Student: The target is a transporter from Sulfurimonas, possibly just one domain of it. Where does this 94-residue minibinder sit on it?

Target sequence: MSDFIATIIDIQSVQSLHLVKLTFQGHNLSMISLELSDEVEVGADVKLCVKPSNVTLTKECTEEISISNQLPSQISSIEFGEILTSVKLDFFDYQFETLMTTHKAKQMNLQEGDEIIALINESDLSISSVL

Starting binder sequence: NLMTEEELKAYRRRYAKVQVGHVEVTEKYGLKVPREAMKLLRQINKTKEVVWKILKIRKEGGGQEEKLRELEEEFKERLQEAEQTLQDIIEKNQ

Predicted starting complex, target first:
Amino acid sequence: MSDFIATIIDIQSVQSLHLVKLTFQGHNLSMISLELSDEVEVGADVKLCVKPSNVTLTKECTEEISISNQLPSQISSIEFGEILTSVKLDFFDYQFETLMTTHKAKQMNLQEGDEIIALINESDLSISSVL
Amino acid sequence: NLMTEEELKAYRRRYAKVQVGHVEVTEKYGLKVPREAMKLLRQINKTKEVVWKILKIRKEGGGQEEKLRELEEEFKERLQEAEQTLQDIIEKNQ
Repeated sequence: MSDFIATIIDIQSVQSLHLVKLTFQGHNLSMISLELSDEVEVGADVKLCVKPSNVTLTKECTEEISISNQLPSQISSIEFGEILTSVKLDFFDYQFETLMTTHKAKQMNLQEGDEIIALINESDLSISSVL
Repeated sequence: NLMTEEELKAYRRRYAKVQVGHVEVTEKYGLKVPREAMKLLRQINKTKEVVWKILKIRKEGGGQEEKLRELEEEFKERLQEAEQTLQDIIEKNQ
């Protein structure tokens, strides 16, 4: 298991608002931040994080949704609770988690081993450290 | 001789540029050259590991100058290999 470490490839700023473009394992990612450390610059590697409640699943990539980060992933495990279900996903060697209601997980018929798309809004990715 | 901060910055910008190139060739040619696109990704990931070791040693301070020199040479070599692989993909598929 590796950390979620991406390389900064572009930063656009208007006042305190920053649009940051990154790459991870050959995939483009983008994030929005109202503050960036001075260490964040093109060429820097950063550790990213996302809260499990901010990861959405869909079965197909689509341009018909306003979520830019669409990560082709595989379900590695599912833990069904009474109300909430935790789904662990692999995106390359990075493992991350999403939460949803158990009803929704069953309605989607999610199963271990499924290929699925993880959707993460640009405002829901954050930099936890600069390497 | 160890890299200066400015030299390291320049190499890290080249490292970012190779990653942009990898995304571009994967989008344009990935179905035609999946093995070559994957080879480039592995080269990038190996280079990334070396960069992280360099940065860790630089943060810790002295006592490891010979190791740092070896890693900095490895970084240059691996980056050059990745750049060449990227260029080969572009030239073969123009």

Tutor: It lies across strands and neighbouring loops. From binder helix 1, K9 forms a salt bridge with target E41, Q19 hydrogen-bonds to target T7 and T23, and V20 and V23 rest against target I9 and G26 respectively. From helix 2, L41 and N45 meet target Q25, while W52 covers target I5 and L131 and hydrogen-bonds to D45. All structures here are computed, so every effect on binding is a prediction rather than a measurement.

Student: Each round mutates the parent sequence, meaning the best design so far. What does K to L at position 48 do?

Tutor: It makes a much poorer predicted binder. K48, on helix 2, grazes target I5, T7 and D45, whereas the leucine variant has no reliable placement on the target. Even with so little contact, a positive charge near acidic D45 may matter.

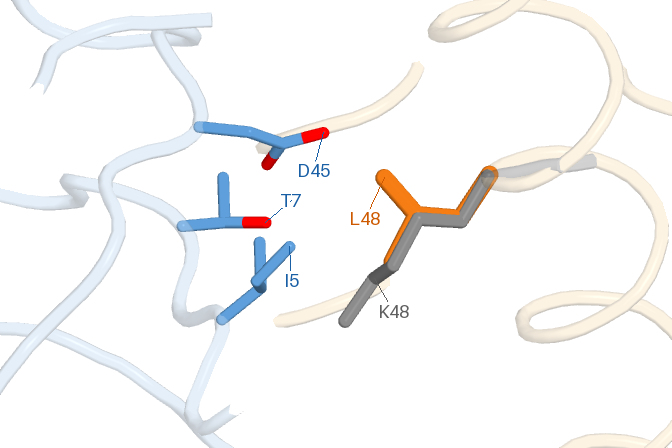
K to L at position 48, overlaid on the parent's pose, with the old side chain gray, the new one orange and target I5, T7 and D45 blue. Here and below, any dashes link polar atoms that lie close in one sampled model; only those that persist from model to model count as bonds in the text.

Student: And K to E at position 59?

Tutor: Predicted binding is about the same, and the parent sequence stays. K59, further along helix 2, only brushes target V130 and L131, and glutamate makes no lasting contact. This fringe position seems to tolerate either charge.

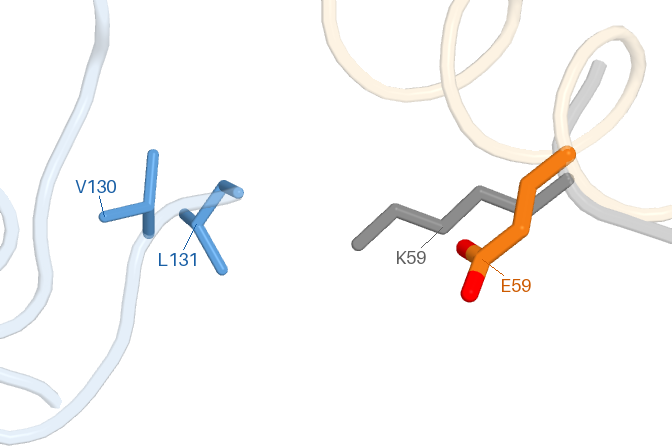
K to E at position 59, with target V130 and L131.

Student: What about R to Q at position 12, in helix 1?

Tutor: That is a poorer predicted binder. R12 lightly touches target G43, A44, D45 and L131; with glutamine, the binding arrangement becomes uncertain. Arginine's reach and charge probably suit this acidic neighbourhood.

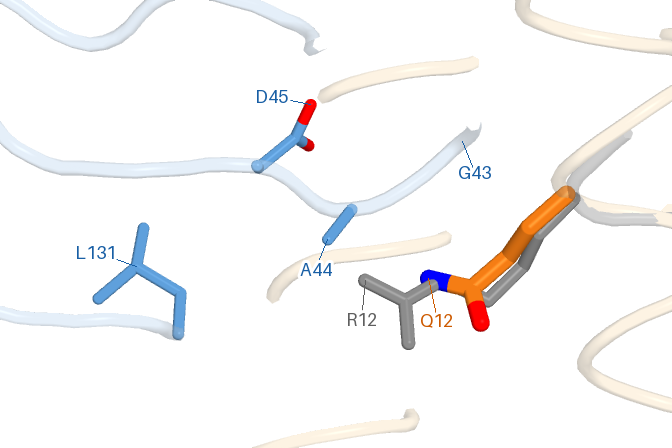
R to Q at position 12, with target G43, A44, D45 and L131.

Student: How does K to Y at position 9 fare?

Tutor: The variant is a poorer predicted binder. Binder K9 pairs with target E41, a salt bridge that neutral tyrosine cannot make. That loss may be why no dependable pose emerges.

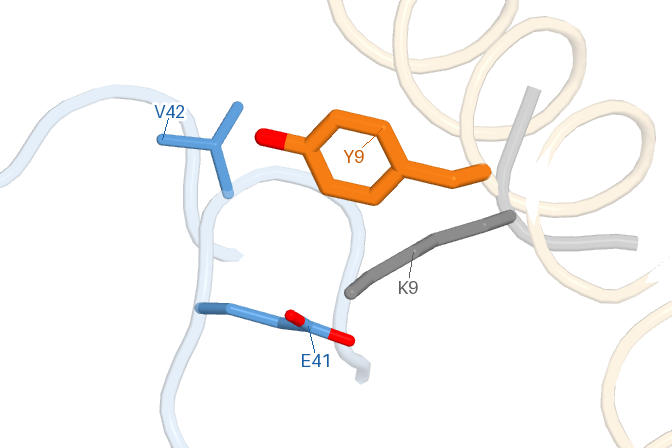
K to Y at position 9, with target E41 and V42.

Student: What happens with P to R at position 34?

Tutor: It gives a better predicted binder and becomes the parent sequence. Neither residue keeps contact with the target, so the interface offers no explanation. An effect on the shape of helix 2 or on overall charge is possible.

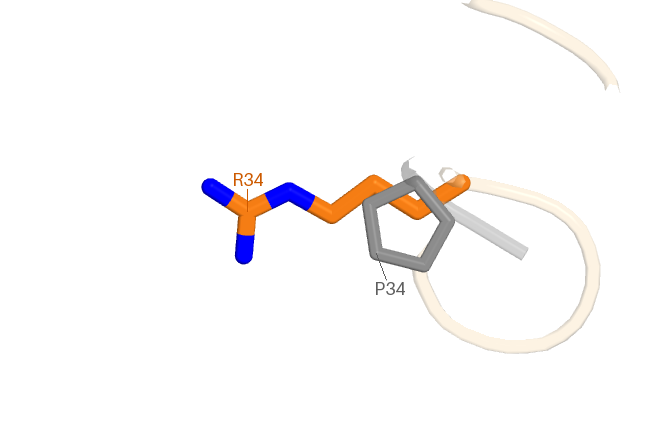
P to R at position 34, with no target residue close enough to draw.

Student: With R34 in place, what does K to L at position 48 do?

Tutor: Again the result is a much poorer predicted binder. Lysine's light contacts with target I5, T7 and D45 give way to an uncertain pose. The added arginine apparently cannot stand in for this lysine.

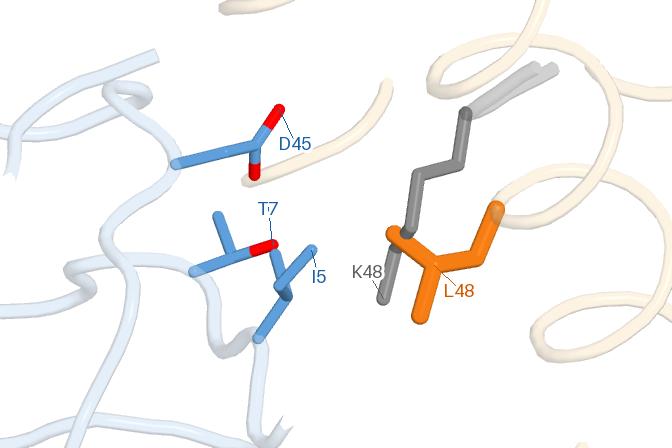
K to L at position 48, with target I5, T7 and D45.

Student: And K to R at position 48?

Tutor: This is a comparable predicted binder, so the parent sequence keeps lysine. Where lysine skims target I5, T7 and D45, arginine skims Q25 and D45. The charge is preserved, with no firmer contact.

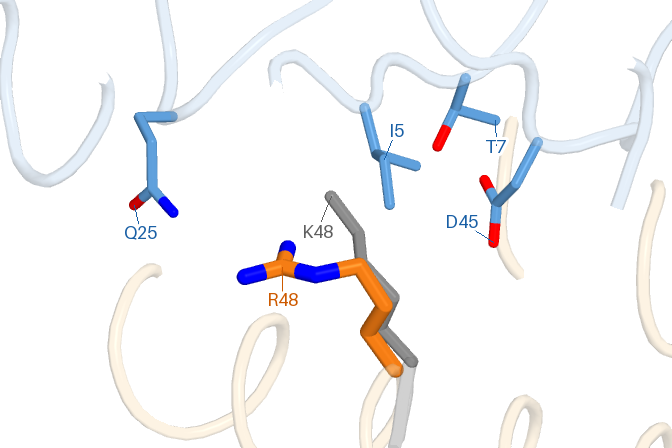
K to R at position 48, with target I5, T7, Q25 and D45.

Student: What comes of Q to E at position 19?

Tutor: A much poorer predicted binder. Binder Q19 hydrogen-bonds to target T7 and T23; glutamate lies against both but bonds only to T7. Binder K48 gains a hydrogen bond to target T7, while binder Y15 loses its packing there. Glutamate lacks the amide's hydrogen-bond donor and brings a charge that is probably costly to bury.

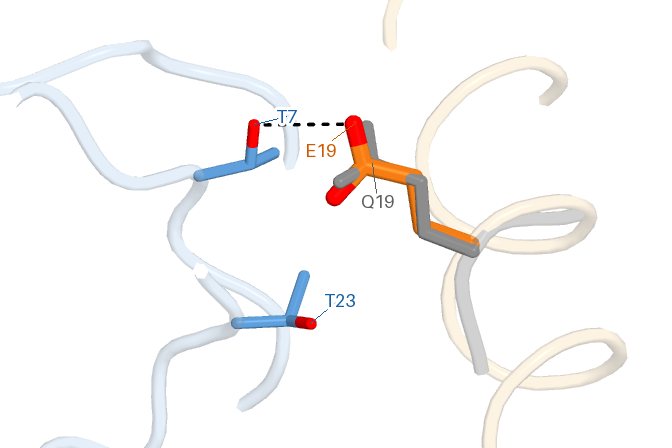
Q to E at position 19, with target T7 and T23.

Student: One helical turn along, how about V to T at position 23?

Tutor: It is a poorer predicted binder. Valine sits against target G26, in a loop, whereas threonine hydrogen-bonds to that glycine's backbone. Meanwhile, binder Q19 trades its hydrogen bond to target T23 for simple packing. The new bond seems not to repay those losses.

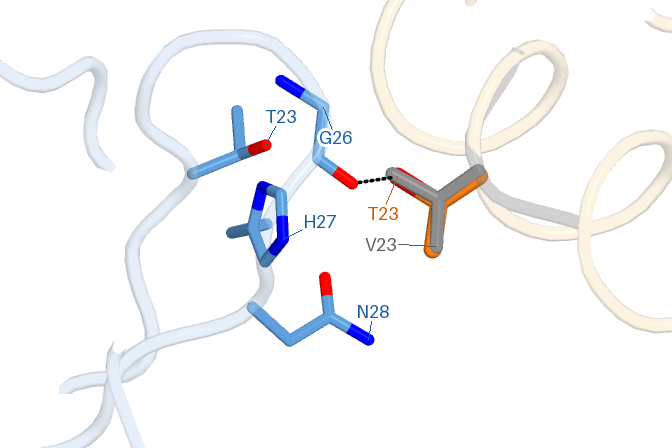
V to T at position 23, with target T23, G26, H27 and N28.

Student: What does N to E at position 45 give?

Tutor: The mutation yields a poorer predicted binder. Binder N45 hydrogen-bonds to target Q25, which glutamate hardly contacts. The longer, charged side chain presumably fits that partner less well.

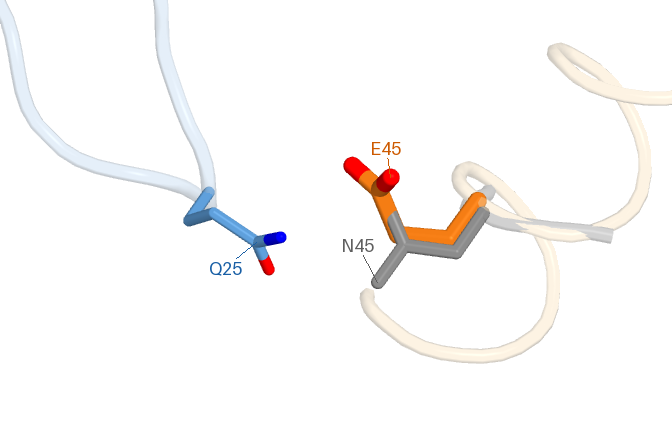
N to E at position 45, with target Q25.

Student: And V to T at position 51, in helix 2?

Tutor: This one is a much better predicted binder, and it joins R34 in the parent sequence. Valine has no stable target contact. Threonine just reaches target D45, and binder Y15 now settles against D45 too. A hydroxyl may suit the aspartate's surroundings and help seat the tyrosine, though these are modest changes for so large a gain.

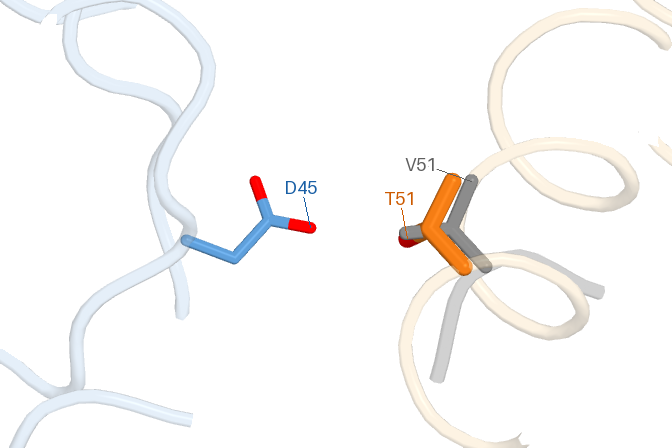
V to T at position 51, with target D45.

Student: How does Q to K at position 19 turn out?

Tutor: It is a far poorer predicted binder. Glutamine's bonds to target T7 and T23 give way to no trustworthy pose. Since either charge does badly here, the threonines appear to favor a neutral amide that both donates and accepts hydrogen bonds.

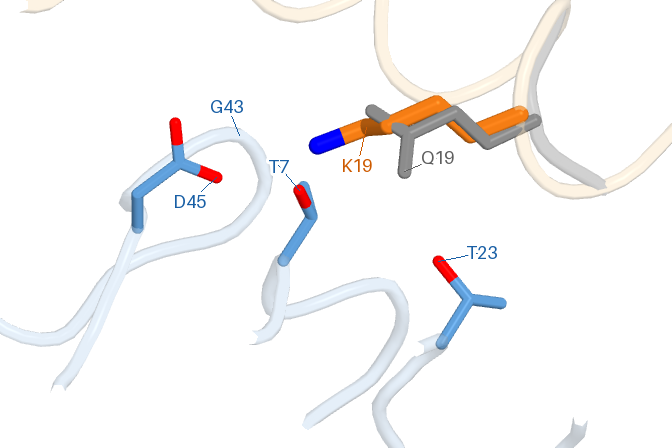
Q to K at position 19, overlaid on the parent's pose, with target T7, T23, G43 and D45.

Student: What about L to D at position 41?

Tutor: A much poorer predicted binder results. Leucine lies against target Q25, while aspartate scarcely meets it. Even a polar residue like glutamine offers a surface for packing, which a short, charged side chain probably covers badly.

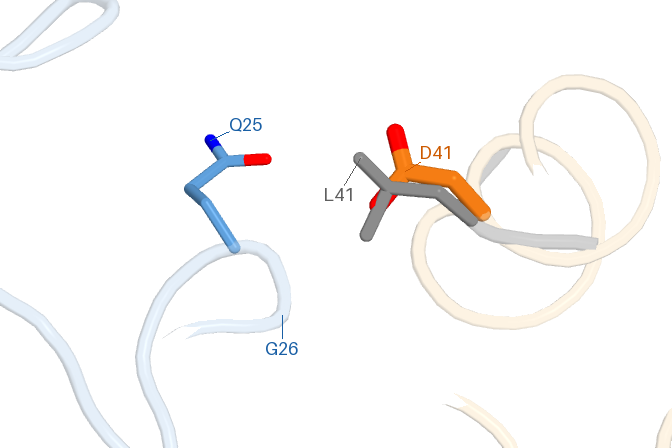
L to D at position 41, with target Q25 and G26.

Student: And V to Q at position 23?

Tutor: That round produces a much poorer predicted binder. Glutamine retains valine's contact with target G26 and adds hydrogen bonds to target T23 and N28. However, binder Q19 loses its own bond to target T23 and merely leans on it. Both polar replacements at position 23 disturb Q19 this way, suggesting that its bond is worth more than the new ones.

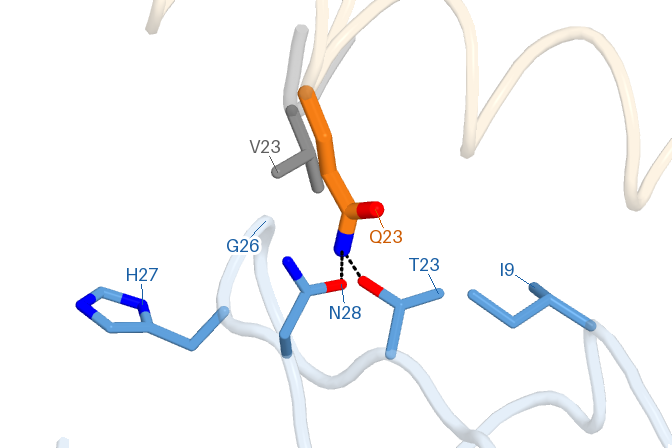
V to Q at position 23, with target I9, T23, G26, H27 and N28.

Student: What follows from N to L at position 45?

Tutor: The design becomes a far poorer predicted binder, with no well-defined pose. Leucine is close to asparagine in size but cannot hydrogen-bond to target Q25. Together with the glutamate result, this points to a need for a short, neutral, polar side chain.

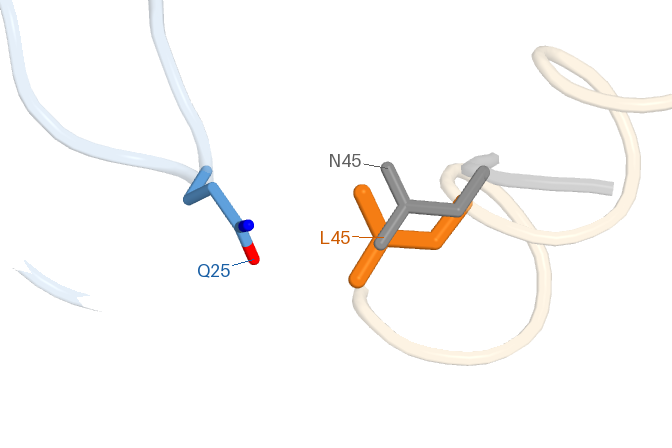
N to L at position 45, with target Q25.

Student: Now that the parent sequence carries T51, what does K to R at position 48 do?

Tutor: Here it makes a better predicted binder and is carried forward. Lysine only grazes target I5, T7 and D45, but arginine presses against D45. The same mutation is neutral alongside V51, so T51 seems to help arginine settle. A mutation's value can depend on its neighbours.

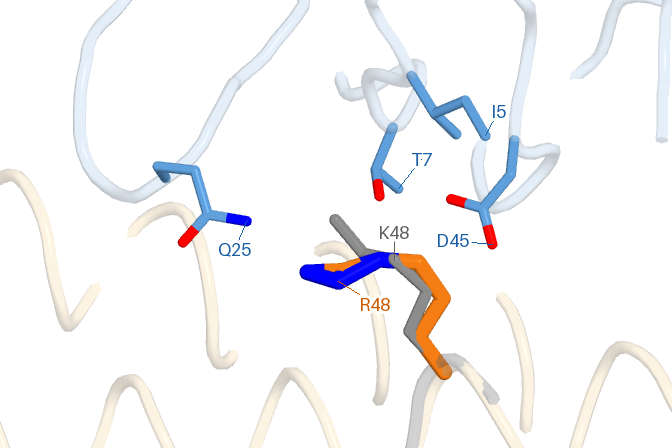
K to R at position 48, with target I5, T7, Q25 and D45.

Student: How about R to Q at position 48?

Tutor: It is a poorer predicted binder, although glutamine also rests on target D45. Binder R12 gains a hydrogen bond to the backbone of target G43, and binder Y15 loses its packing on that glycine. Contact with D45 appears to be worth less without the positive charge.

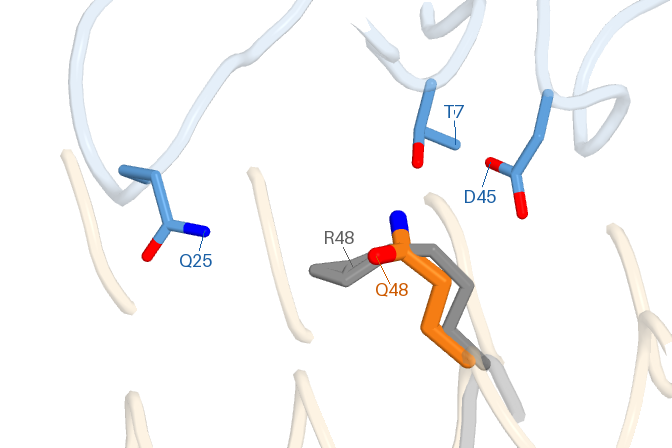
R to Q at position 48, with target T7, Q25 and D45.

Student: And R to H at position 48?

Tutor: Histidine makes a much poorer predicted binder. Arginine lies against target D45, whereas this variant cannot be placed with confidence. Being shorter and mostly uncharged, histidine likely supplies neither the reach nor the attraction.

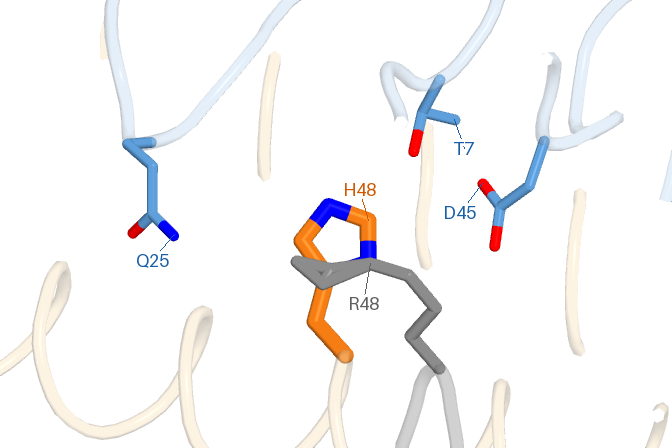
R to H at position 48, with target T7, Q25 and D45.

Student: What does R to L at position 48 do?

Tutor: It too is a much poorer predicted binder. Arginine's packing on target D45 dwindles to a faint touch, and helix 1 contacts rearrange. Binder R12 switches its salt bridge from target E41 to D45 and bonds to the G43 backbone, binder K9 packs against target E41, and binder Y15 loses its hydrogen bond and packing with target T7. R12 may be filling in for the missing charge at the expense of other contacts.

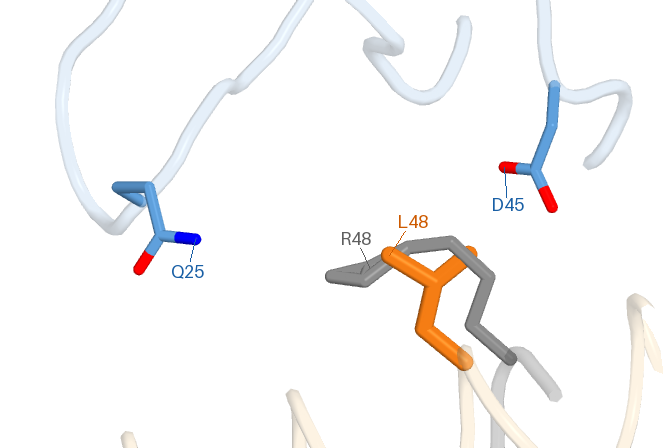
R to L at position 48, with target Q25 and D45.

Student: Which design is best overall?

Tutor: The one combining P to R at position 34, V to T at position 51 and K to R at position 48. It is a much better predicted binder than the starting design, with a confidently modelled interface.

Final binder sequence: NLMTEEELKAYRRRYAKVQVGHVEVTEKYGLKVRREAMKLLRQINKTREVTWKILKIRKEGGGQEEKLRELEEEFKERLQEAEQTLQDIIEKNQ

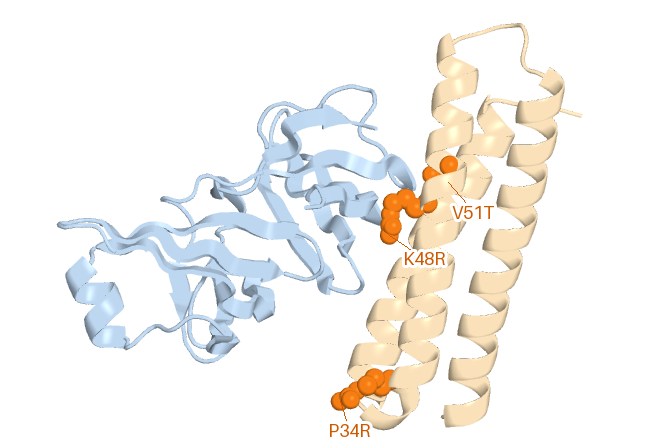
The whole final complex, with the target pale blue, the binder pale orange and side chains that differ from the start as orange spheres.

Student: So what does this target want from a binder?

Tutor: On helix 1, the predictions favor a neutral amide at position 19, bonded to target T7 and T23, and a small nonpolar residue at 23 against target G26. They favor positive residues at 9 and 12, near target E41. On helix 2, they favor leucine at 41 and asparagine at 45 to engage target Q25. Beside target D45, they prefer a long, positive side chain at 48, ideally arginine together with threonine at 51. Arginine at 34 helps for reasons the contacts leave open.

The final model also has binder Y15 against target T7, G43 and D45, binder A16 and V20 against target I9, and binder W52 against target I5, D45 and L131, though no round tests those positions.

The predictions disfavor a charge at 19, acidic residues at 41 or 45, leucine at 45 and any loss of positive charge at 48. They also disfavor polar residues at 23, whose new hydrogen bonds come at the expense of the bond between binder Q19 and target T23.